A phenylalanine presented its aromatic ring from one helix of the target, the AraC/XylS-type helix-turn-helix domain of the uncharacterized transcriptional regulator HI_1052 from Haemophilus influenzae. It shared the site with aliphatic side chains, several glutamines and a glutamate.

The target sequence was: KRLNTALIAILQQPQNDWHIEQLAELATMSRANFIRIFQQHIGMSPGRFLTKVRLQSAAFLLKQSQQSVLAIALEVGYQSEAHFCKVFKNYYQLSPSQYRKS

The starting binder, a nanobody of 123 residues, was: QLQLVESGGGLVQAGGSLRLSCTASGFSYLMGWFRQGPGKEREFVASIYFLGFGPNYADSVKGRFTISRDNAKNTLYLQMNSLKSEDTAVYYCAAQGRRSYGDLTSPSSVNYWGKGTRVTVSS

In silico complex, binder last:
Amino acid sequence: KRLNTALIAILQQPQNDWHIEQLAELATMSRANFIRIFQQHIGMSPGRFLTKVRLQSAAFLLKQSQQSVLAIALEVGYQSEAHFCKVFKNYYQLSPSQYRKS
Amino acid sequence: QLQLVESGGGLVQAGGSLRLSCTASGFSYLMGWFRQGPGKEREFVASIYFLGFGPNYADSVKGRFTISRDNAKNTLYLQMNSLKSEDTAVYYCAAQGRRSYGDLTSPSSVNYWGKGTRVTVSS
């Protein structure tokens, strides 16, 4: 139940510079307990979850909008296009430009 | 601007089922359904976040209605089972814009509305 507050915060504003302490505070848990409970219920770390939300949102925007790769990267919370492209390619096995065309 | 197009409304007997769909023209982190019965104000039915998290239901429909979304098709669904005459209404798809963060629990919190689809439940 309290985990939902942190989950919703990530889902609503994935572009925010979320830190574990901040998310744990939203869930009214210690940092250590938050990480353990999040892993148990969500099946991945909070950081991996944030990355998943950001990259899947970006994939949607790549297919459903004409925004530049840089604009999409910034919208989902990356500060550099180069870093976004690397993380995206590692996750999807295609660059953002390749993904848009596929 | 985000456009929402509903479908699936119709006439159905009490106790029956109906599935509503809403296709969105753009991305939204939070989508939902509202309804407006004859002579009534528009009321919250259900909402759901991107990737299917956090489904939320009005008490009057819990256990009977299921909200879901297909992110690949950018489509929101409402499965309505065990329909009652009081479920008769125009059902509206609702969404928040990409940078709008209201919770879709009241009509005033909604950024984008569909045109609605009529559901009539006969006894």

Residues were numbered sequentially along each chain, without an antibody numbering scheme. All structures were modelled, so every effect on binding was a prediction and not a measurement. Each trial altered the best design so far, termed the template, and was compared with it.

At the start, binder Phe27 and Asn74 rested on that phenylalanine, target Phe60. Binder Tyr29, Tyr49 and Phe53 gathered around target Leu11, while binder Phe50 and Leu51 lay along the target helix bearing Val53, Gln56 and Ser57. Binder Arg98 formed a salt bridge with target Glu75, and binder Tyr101 lay against target Gln12 and Gln13.

In the first trial, Phe53Met was predicted to leave the binder holding the target about as tightly as before. The original ring had rested against target Leu11 and Phe49, whereas the methionine could not be placed reliably. Another large nonpolar side chain may have served this patch equally well, although no contacts confirmed it. The template kept Phe53.

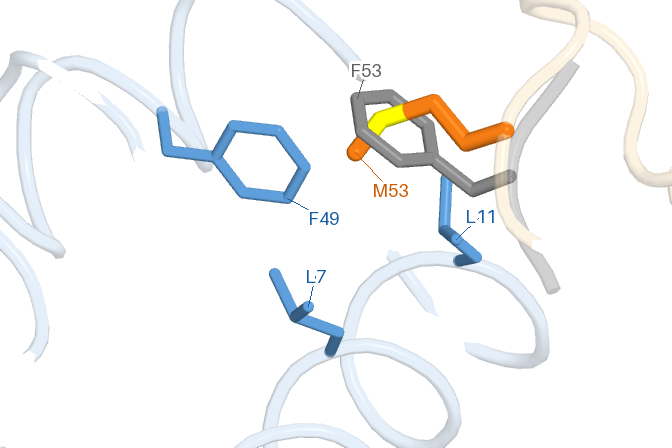
Binder Phe53Met is shown near target Leu7, Leu11 and Phe49, with the old side chain in gray, the new one in orange and target residues in blue. These views use one predicted model apiece and draw its polar contacts as dashes; the description keeps to bonds found in a majority of the models.

The binder carrying Leu51Tyr roughly matched the template in computed binding. Tyrosine preserved the leucine's packing against target Val53 and Gln56 and added hydrogen bonds to Gln56 and the backbone of Ser57. Elsewhere, binder Tyr29 and Gln96 gained hydrogen bonds, while binder Phe50 lost contact with target Gln56. The new polar interactions brought no clear net benefit, and Leu51 stayed.

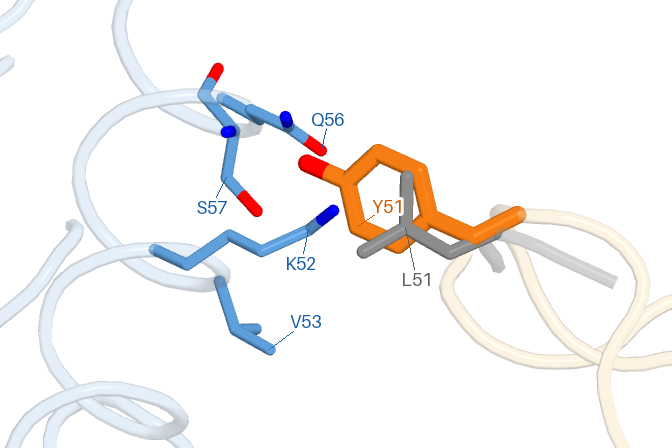
Binder Leu51Tyr is shown beside target Lys52, Val53, Gln56 and Ser57.

As a variant of the template, Tyr49Phe was a weaker predicted binder. The tyrosine had lain against target Ile8 and Leu11, and without its hydroxyl no dependable bound arrangement emerged. That hydroxyl had no identified hydrogen bond to the target, so the contacts did not explain the loss. The substitution was discarded.

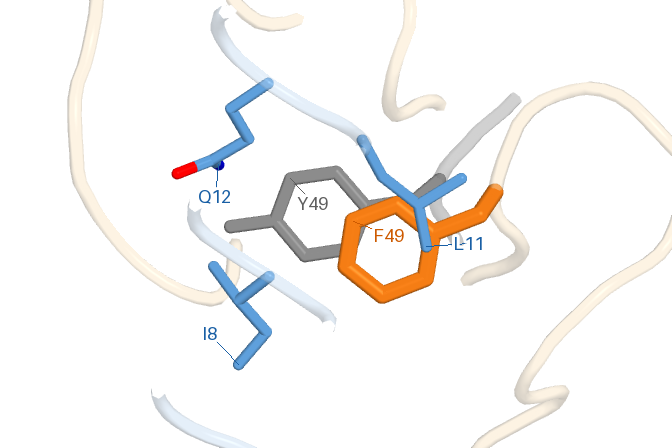
Binder Tyr49Phe is shown with target Ile8, Leu11 and Gln12.

Tyr29Leu destabilized the modelled complex and was not retained. Tyrosine had touched both Leu11 and Pro14 of the target, but the position of the leucine was uncertain. A shorter side chain with no polar end may have been poorly suited to this part of the site.

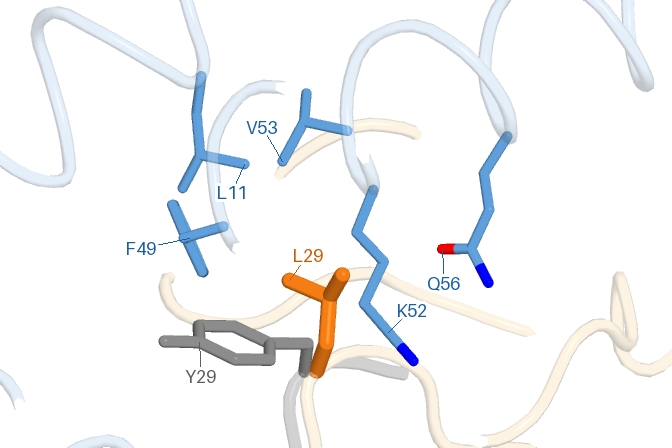
Binder Tyr29Leu is shown with target Leu11, Phe49, Lys52, Val53 and Gln56, with the old binder laid onto the new pose.

Put simply, Phe53Asn was expected to make the binder hold the target less tightly. A small amide, which could not be positioned with confidence, replaced the ring that had covered target Leu11 and Phe49. Together with the tolerance of methionine, this suggested a preference for nonpolar bulk, aromatic or otherwise. The template was unchanged.

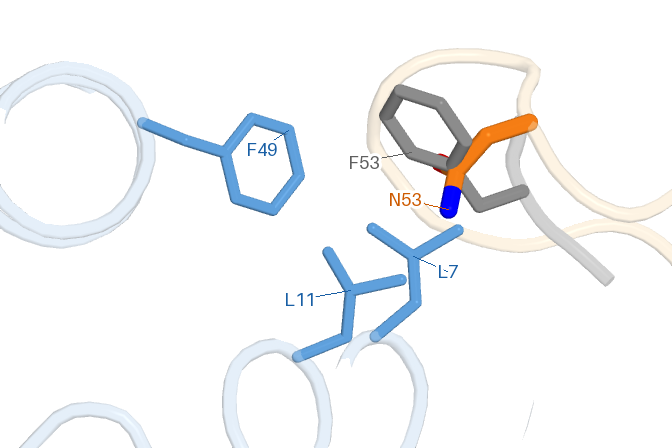
Binder Phe53Asn is shown near target Leu7, Leu11 and Phe49.

The design carrying Gly26Trp + Arg98Met + Tyr101Thr underperformed the template in predicted binding. Binder Gly26 had only grazed target Phe60, whereas Arg98 had paired with target Glu75 and Tyr101 had covered target Gln12 and Gln13. None of the replacements had a well-defined placement. Losing the salt bridge was a plausible cost, but the effects could not be separated, and all three were dropped.

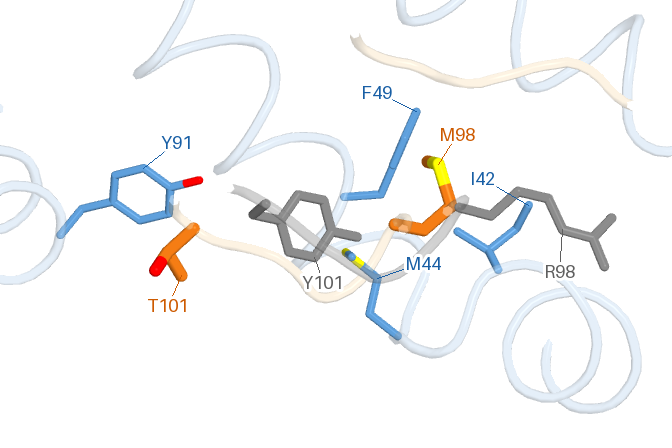
Binder Arg98Met + Tyr101Thr is shown with target Ile42, Met44, Phe49 and Tyr91, with the old binder laid onto the new pose.

The Tyr29Arg variant was computed to be a stronger binder than the template. Arginine kept the contact with target Pro14 but exchanged target Leu11 for Gln12, and the backbone of binder Gly102 gained a hydrogen bond to that same glutamine. Its long aliphatic stem and polar tip probably suited a surface where a proline adjoined amide side chains. This design became the template.

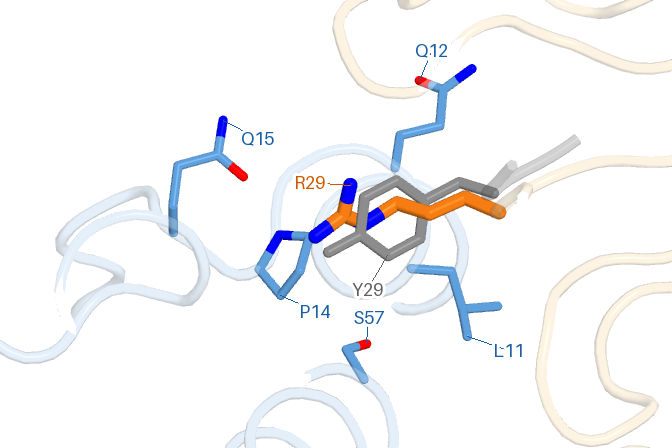
Binder Tyr29Arg is shown among target Leu11, Gln12, Pro14, Gln15 and Ser57.

Phe53Leu + Arg98Pro + Asp103Val greatly destabilized the predicted complex. In the template, binder Phe53 had touched target Leu11, Ile42 and Phe49. Binder Arg98 had leaned on target Leu61, hydrogen-bonded to target Gln67 and paired with target Glu75, while binder Asp103 had no persistent partner. The variant had no reliable binding geometry and was rejected. Proline removed the charge at position 98 and may have distorted the loop, although its share of the loss was unknown.

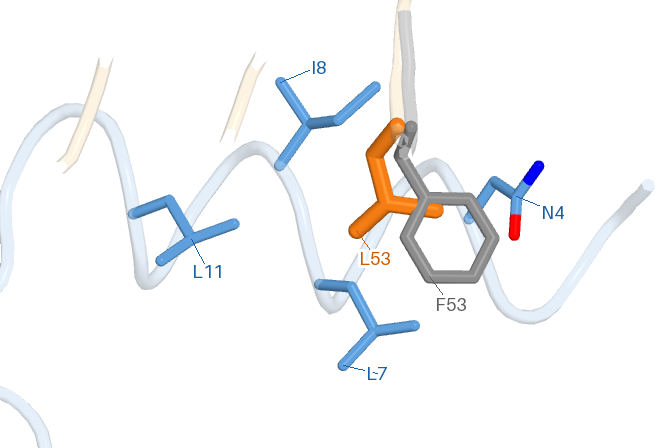
Binder Phe53Leu is shown with target Asn4, Leu7, Ile8 and Leu11, with the old binder laid onto the new pose.

Tyr101Phe left the binder's predicted hold on the target much as it was. Phenylalanine reproduced both the packing against target Gln12 and Gln13 and the backbone hydrogen bond to Gln12, suggesting that the hydroxyl was dispensable. Among other shifts, binder Arg29 and Gln96 gained hydrogen bonds and binder Arg98 lost its bond to target Gln67. The substitution was not adopted.

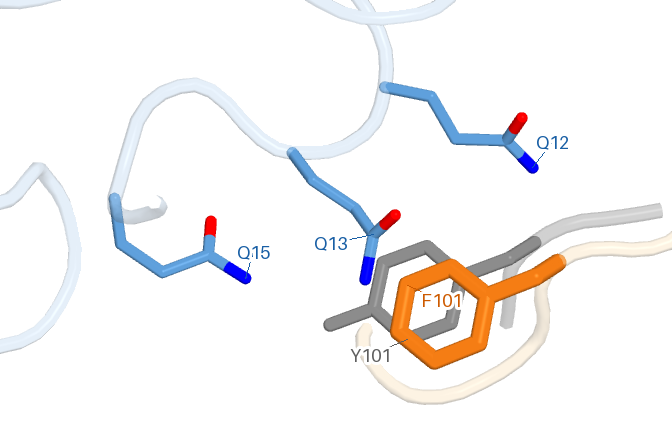
Binder Tyr101Phe is shown beside target Gln12, Gln13 and Gln15.

The binder bearing Phe50Trp fell short of the template in modelled binding. The larger ring kept target Gln56 and Ser57 and also reached Val53. However, binder Phe27 lost target Ser57, binder Leu51 exchanged target Lys52 for Leu11, and binder Tyr101 lost its backbone hydrogen bond to target Gln12. Accommodating the indole seemed to disturb the wider interface, and Phe50 was kept.

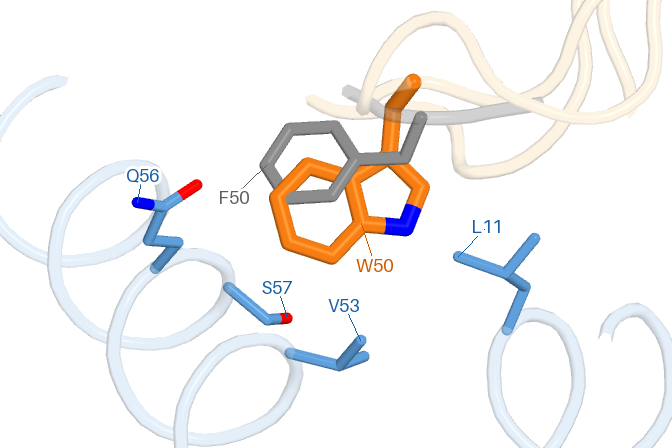
Binder Phe50Trp is shown with target Leu11, Val53, Gln56 and Ser57.

Relative to the template, Arg29Val was a far weaker predicted binder and was set aside. Arginine had extended to target Gln12 and Pro14, whereas valine could not be assigned a trustworthy position. As with leucine earlier, the result suggested that a short, wholly nonpolar side chain lacked the reach or polarity needed here.

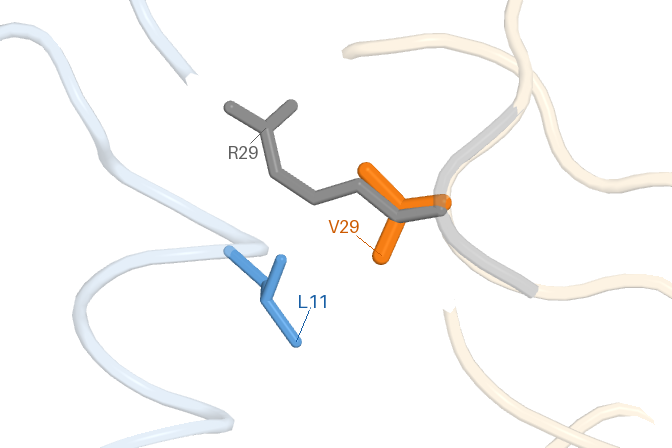
Binder Arg29Val is shown with target Leu11, with the old binder laid onto the new pose.

Tyr101Ile stabilized the modelled complex and was carried forward. Isoleucine stayed against target Gln13 but gave up the tyrosine's packing and backbone hydrogen bond with target Gln12. Meanwhile, binder Arg29 gained a hydrogen bond to target Ser57. That bond had also appeared with Tyr101Phe, without benefit, so the contacts alone did not account for the improvement.

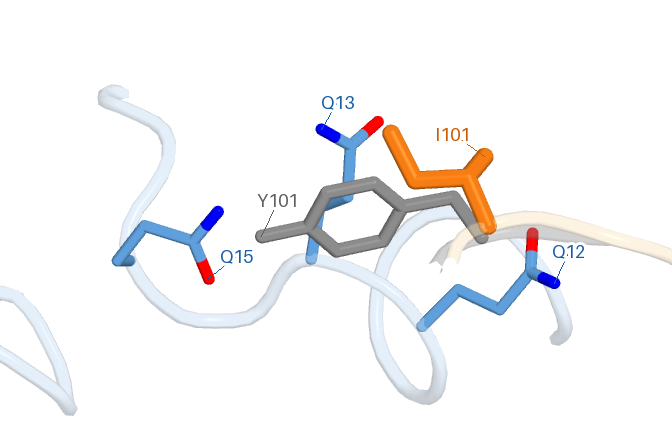
Binder Tyr101Ile is shown beside target Gln12, Gln13 and Gln15.

Gly54Leu + Asp103Pro + Asn111Asp was predicted to make the binder hold the target more tightly. Where glycine had scarcely reached target Leu7, leucine settled against both Leu7 and Ile8, although binder Phe53 lost its own contact with target Leu7. Binder positions 103 and 111 had no lasting contact with the target before or after. Added hydrophobic burial was the most direct explanation, but indirect effects of the other substitutions remained possible. All three entered the template.

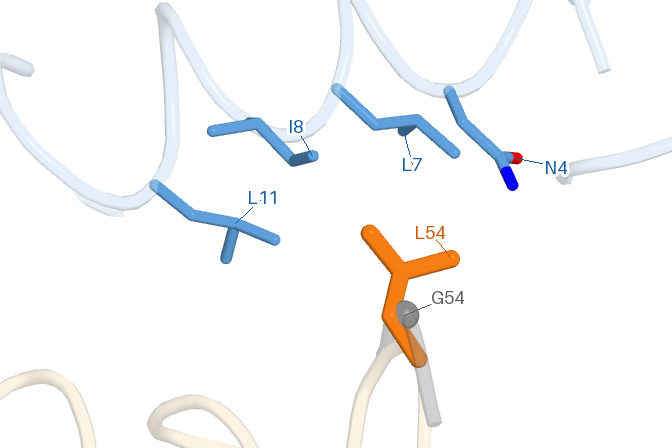
Binder Gly54Leu is shown near target Asn4, Leu7, Ile8 and Leu11.

The design carrying Leu54Gln underperformed this template in computed binding. Glutamine hydrogen-bonded to target Asn4 but abandoned the packing against target Leu7 and Ile8, and binder Phe27 and Leu51 also lost contacts. The polar bond apparently did not compensate for uncovering the aliphatic patch. This supported a contribution from Leu54 itself, which was retained.

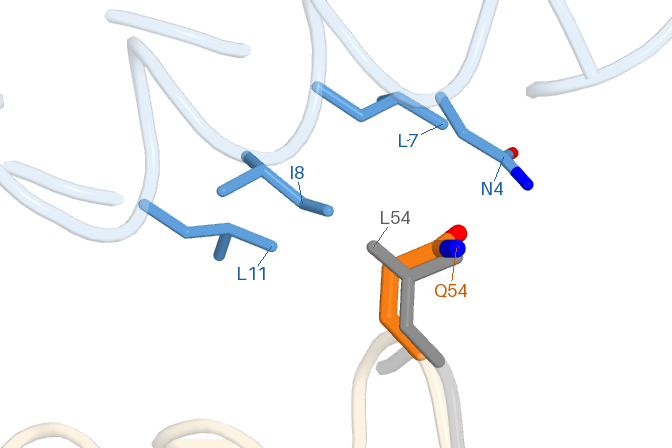
Binder Leu54Gln is shown near target Asn4, Leu7, Ile8 and Leu11.

The reversion Arg29Tyr gave a weaker predicted binder than the template. Tyrosine kept the arginine's contacts with target Gln12, Pro14 and Ser57 and added target Leu11, and further contacts appeared elsewhere. Against this, binder Leu51 lost target Val53 and Gln56, and binder Phe27 lost target Leu61. Those losses may have outweighed the gains. Arginine, now favored over tyrosine in two backgrounds, stayed.

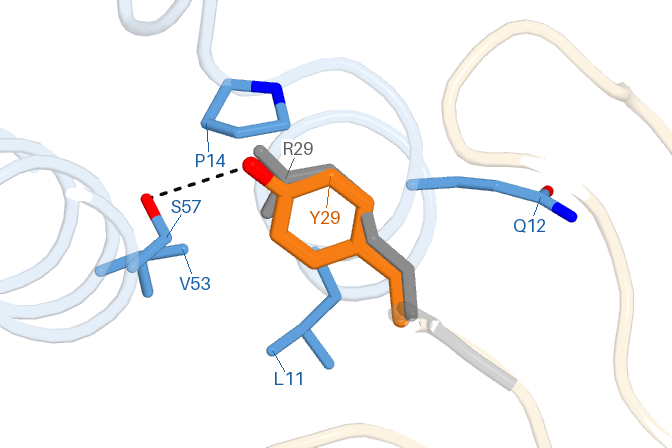
Binder Arg29Tyr is shown among target Leu11, Gln12, Pro14, Val53 and Ser57.

Tyr49Gln + Leu51Lys + Ile101Met severely destabilized the computed complex. Binder Tyr49 had covered target Ile8, Leu11 and Gln12, binder Leu51 had met target Lys52, Val53 and Gln56, and binder Ile101 had touched target Gln13. The new residues could not be located with any certainty. Lost nonpolar packing and a positive charge near target Lys52 were both plausible causes, though neither was isolated. The template stood.

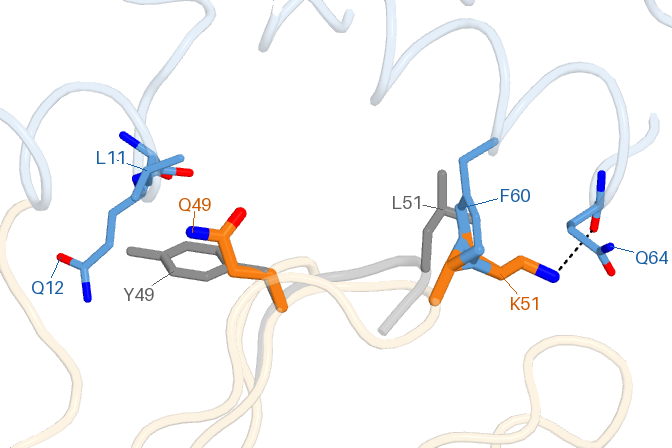
Binder Tyr49Gln + Leu51Lys is shown with target Leu11, Gln12, Phe60 and Gln64, with the old binder laid onto the new pose.

As a variant of the template, Gln96Lys was predicted to bind more strongly. Glutamine had hydrogen-bonded to target Gln12, whereas lysine made no consistent contact with the target, and no new interaction appeared elsewhere. The contacts therefore left the gain unexplained. The variant became the template.

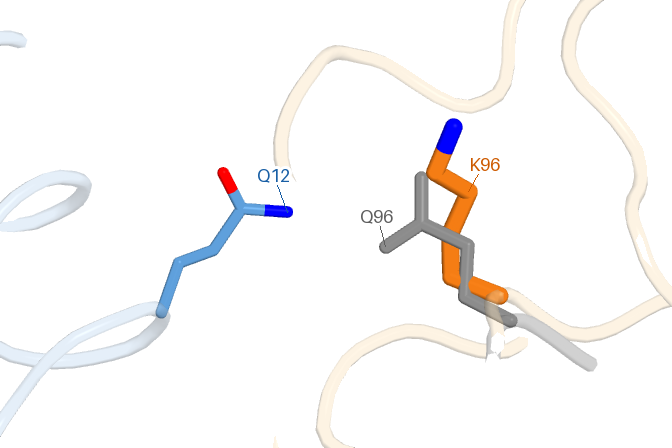
Binder Gln96Lys is shown with target Gln12.

Tyr49Phe, repeated in this background, left the stability of the modelled complex about unchanged. Like tyrosine, phenylalanine lay against target Ile8, Leu11 and Gln12. Binder Leu54 gained target Leu11 and binder Arg99 formed a salt bridge with target Glu75, while binder Leu51 lost target Val53. The intervening substitutions had apparently made the hydroxyl less important than at the start, but with no clear advantage to its removal, Tyr49 was kept.

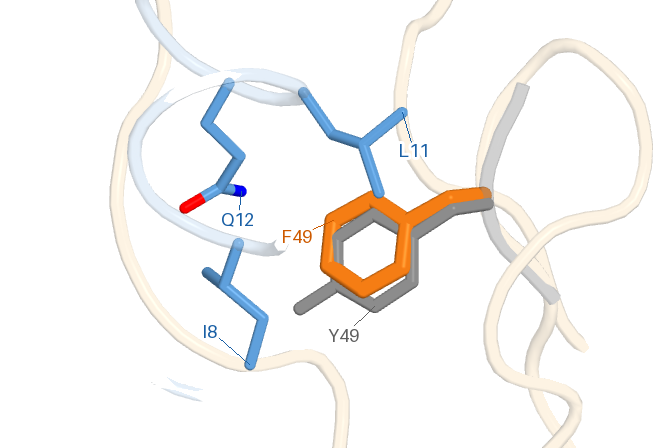
Binder Tyr49Phe is shown beside target Ile8, Leu11 and Gln12.

The best design overall carried Tyr29Arg + Gly54Leu + Gln96Lys + Tyr101Ile + Asp103Pro + Asn111Asp. It was predicted to bind far better than the starting nanobody, and its interface was modelled with confidence.

Its sequence was: QLQLVESGGGLVQAGGSLRLSCTASGFSRLMGWFRQGPGKEREFVASIYFLGFLPNYADSVKGRFTISRDNAKNTLYLQMNSLKSEDTAVYYCAAKGRRSIGPLTSPSSVDYWGKGTRVTVSS

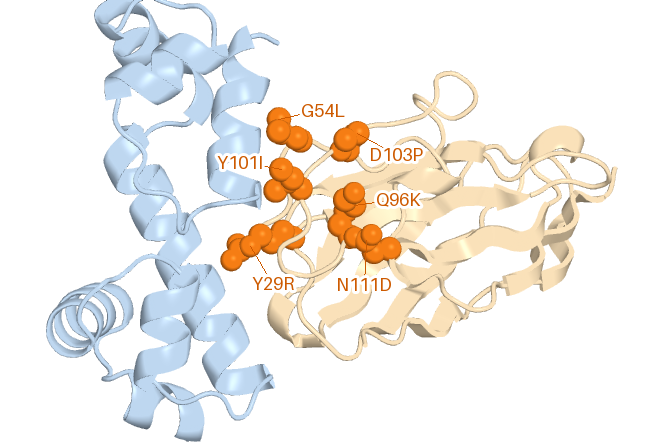
The whole final complex is shown with the target in pale blue, the binder in pale orange and the side chains that differ from the start as orange spheres.

Taken together, the predictions favored a binder that covered the target's helices with nonpolar side chains. An aromatic ring at binder position 49, a large hydrophobic residue at 53 and leucine at 54 covered the patch formed by target Leu7, Ile8, Leu11 and Phe49. Binder Phe27, Phe50 and Leu51 lined the target stretch from Val53 to Leu61, including Phe60. Polar interactions complemented this packing, joining binder Arg29 to target Ser57, binder Arg98 to target Gln67 and Glu75, and the backbone of binder Gly102 to target Gln12. Isoleucine at binder position 101 and lysine at 96 were also preferred, for reasons the contacts did not reveal.

In the binder, the predictions disfavored short aliphatic residues at position 29, polar amides at 53 and 54, and tryptophan at 50. They also disfavored the combinations that removed Arg98 or made positions 49 and 51 polar. Extra hydrogen bonds or a larger ring did not in themselves improve predicted binding, and the favored side chains were generally those that suited the local surface while leaving most of the neighboring packing in place.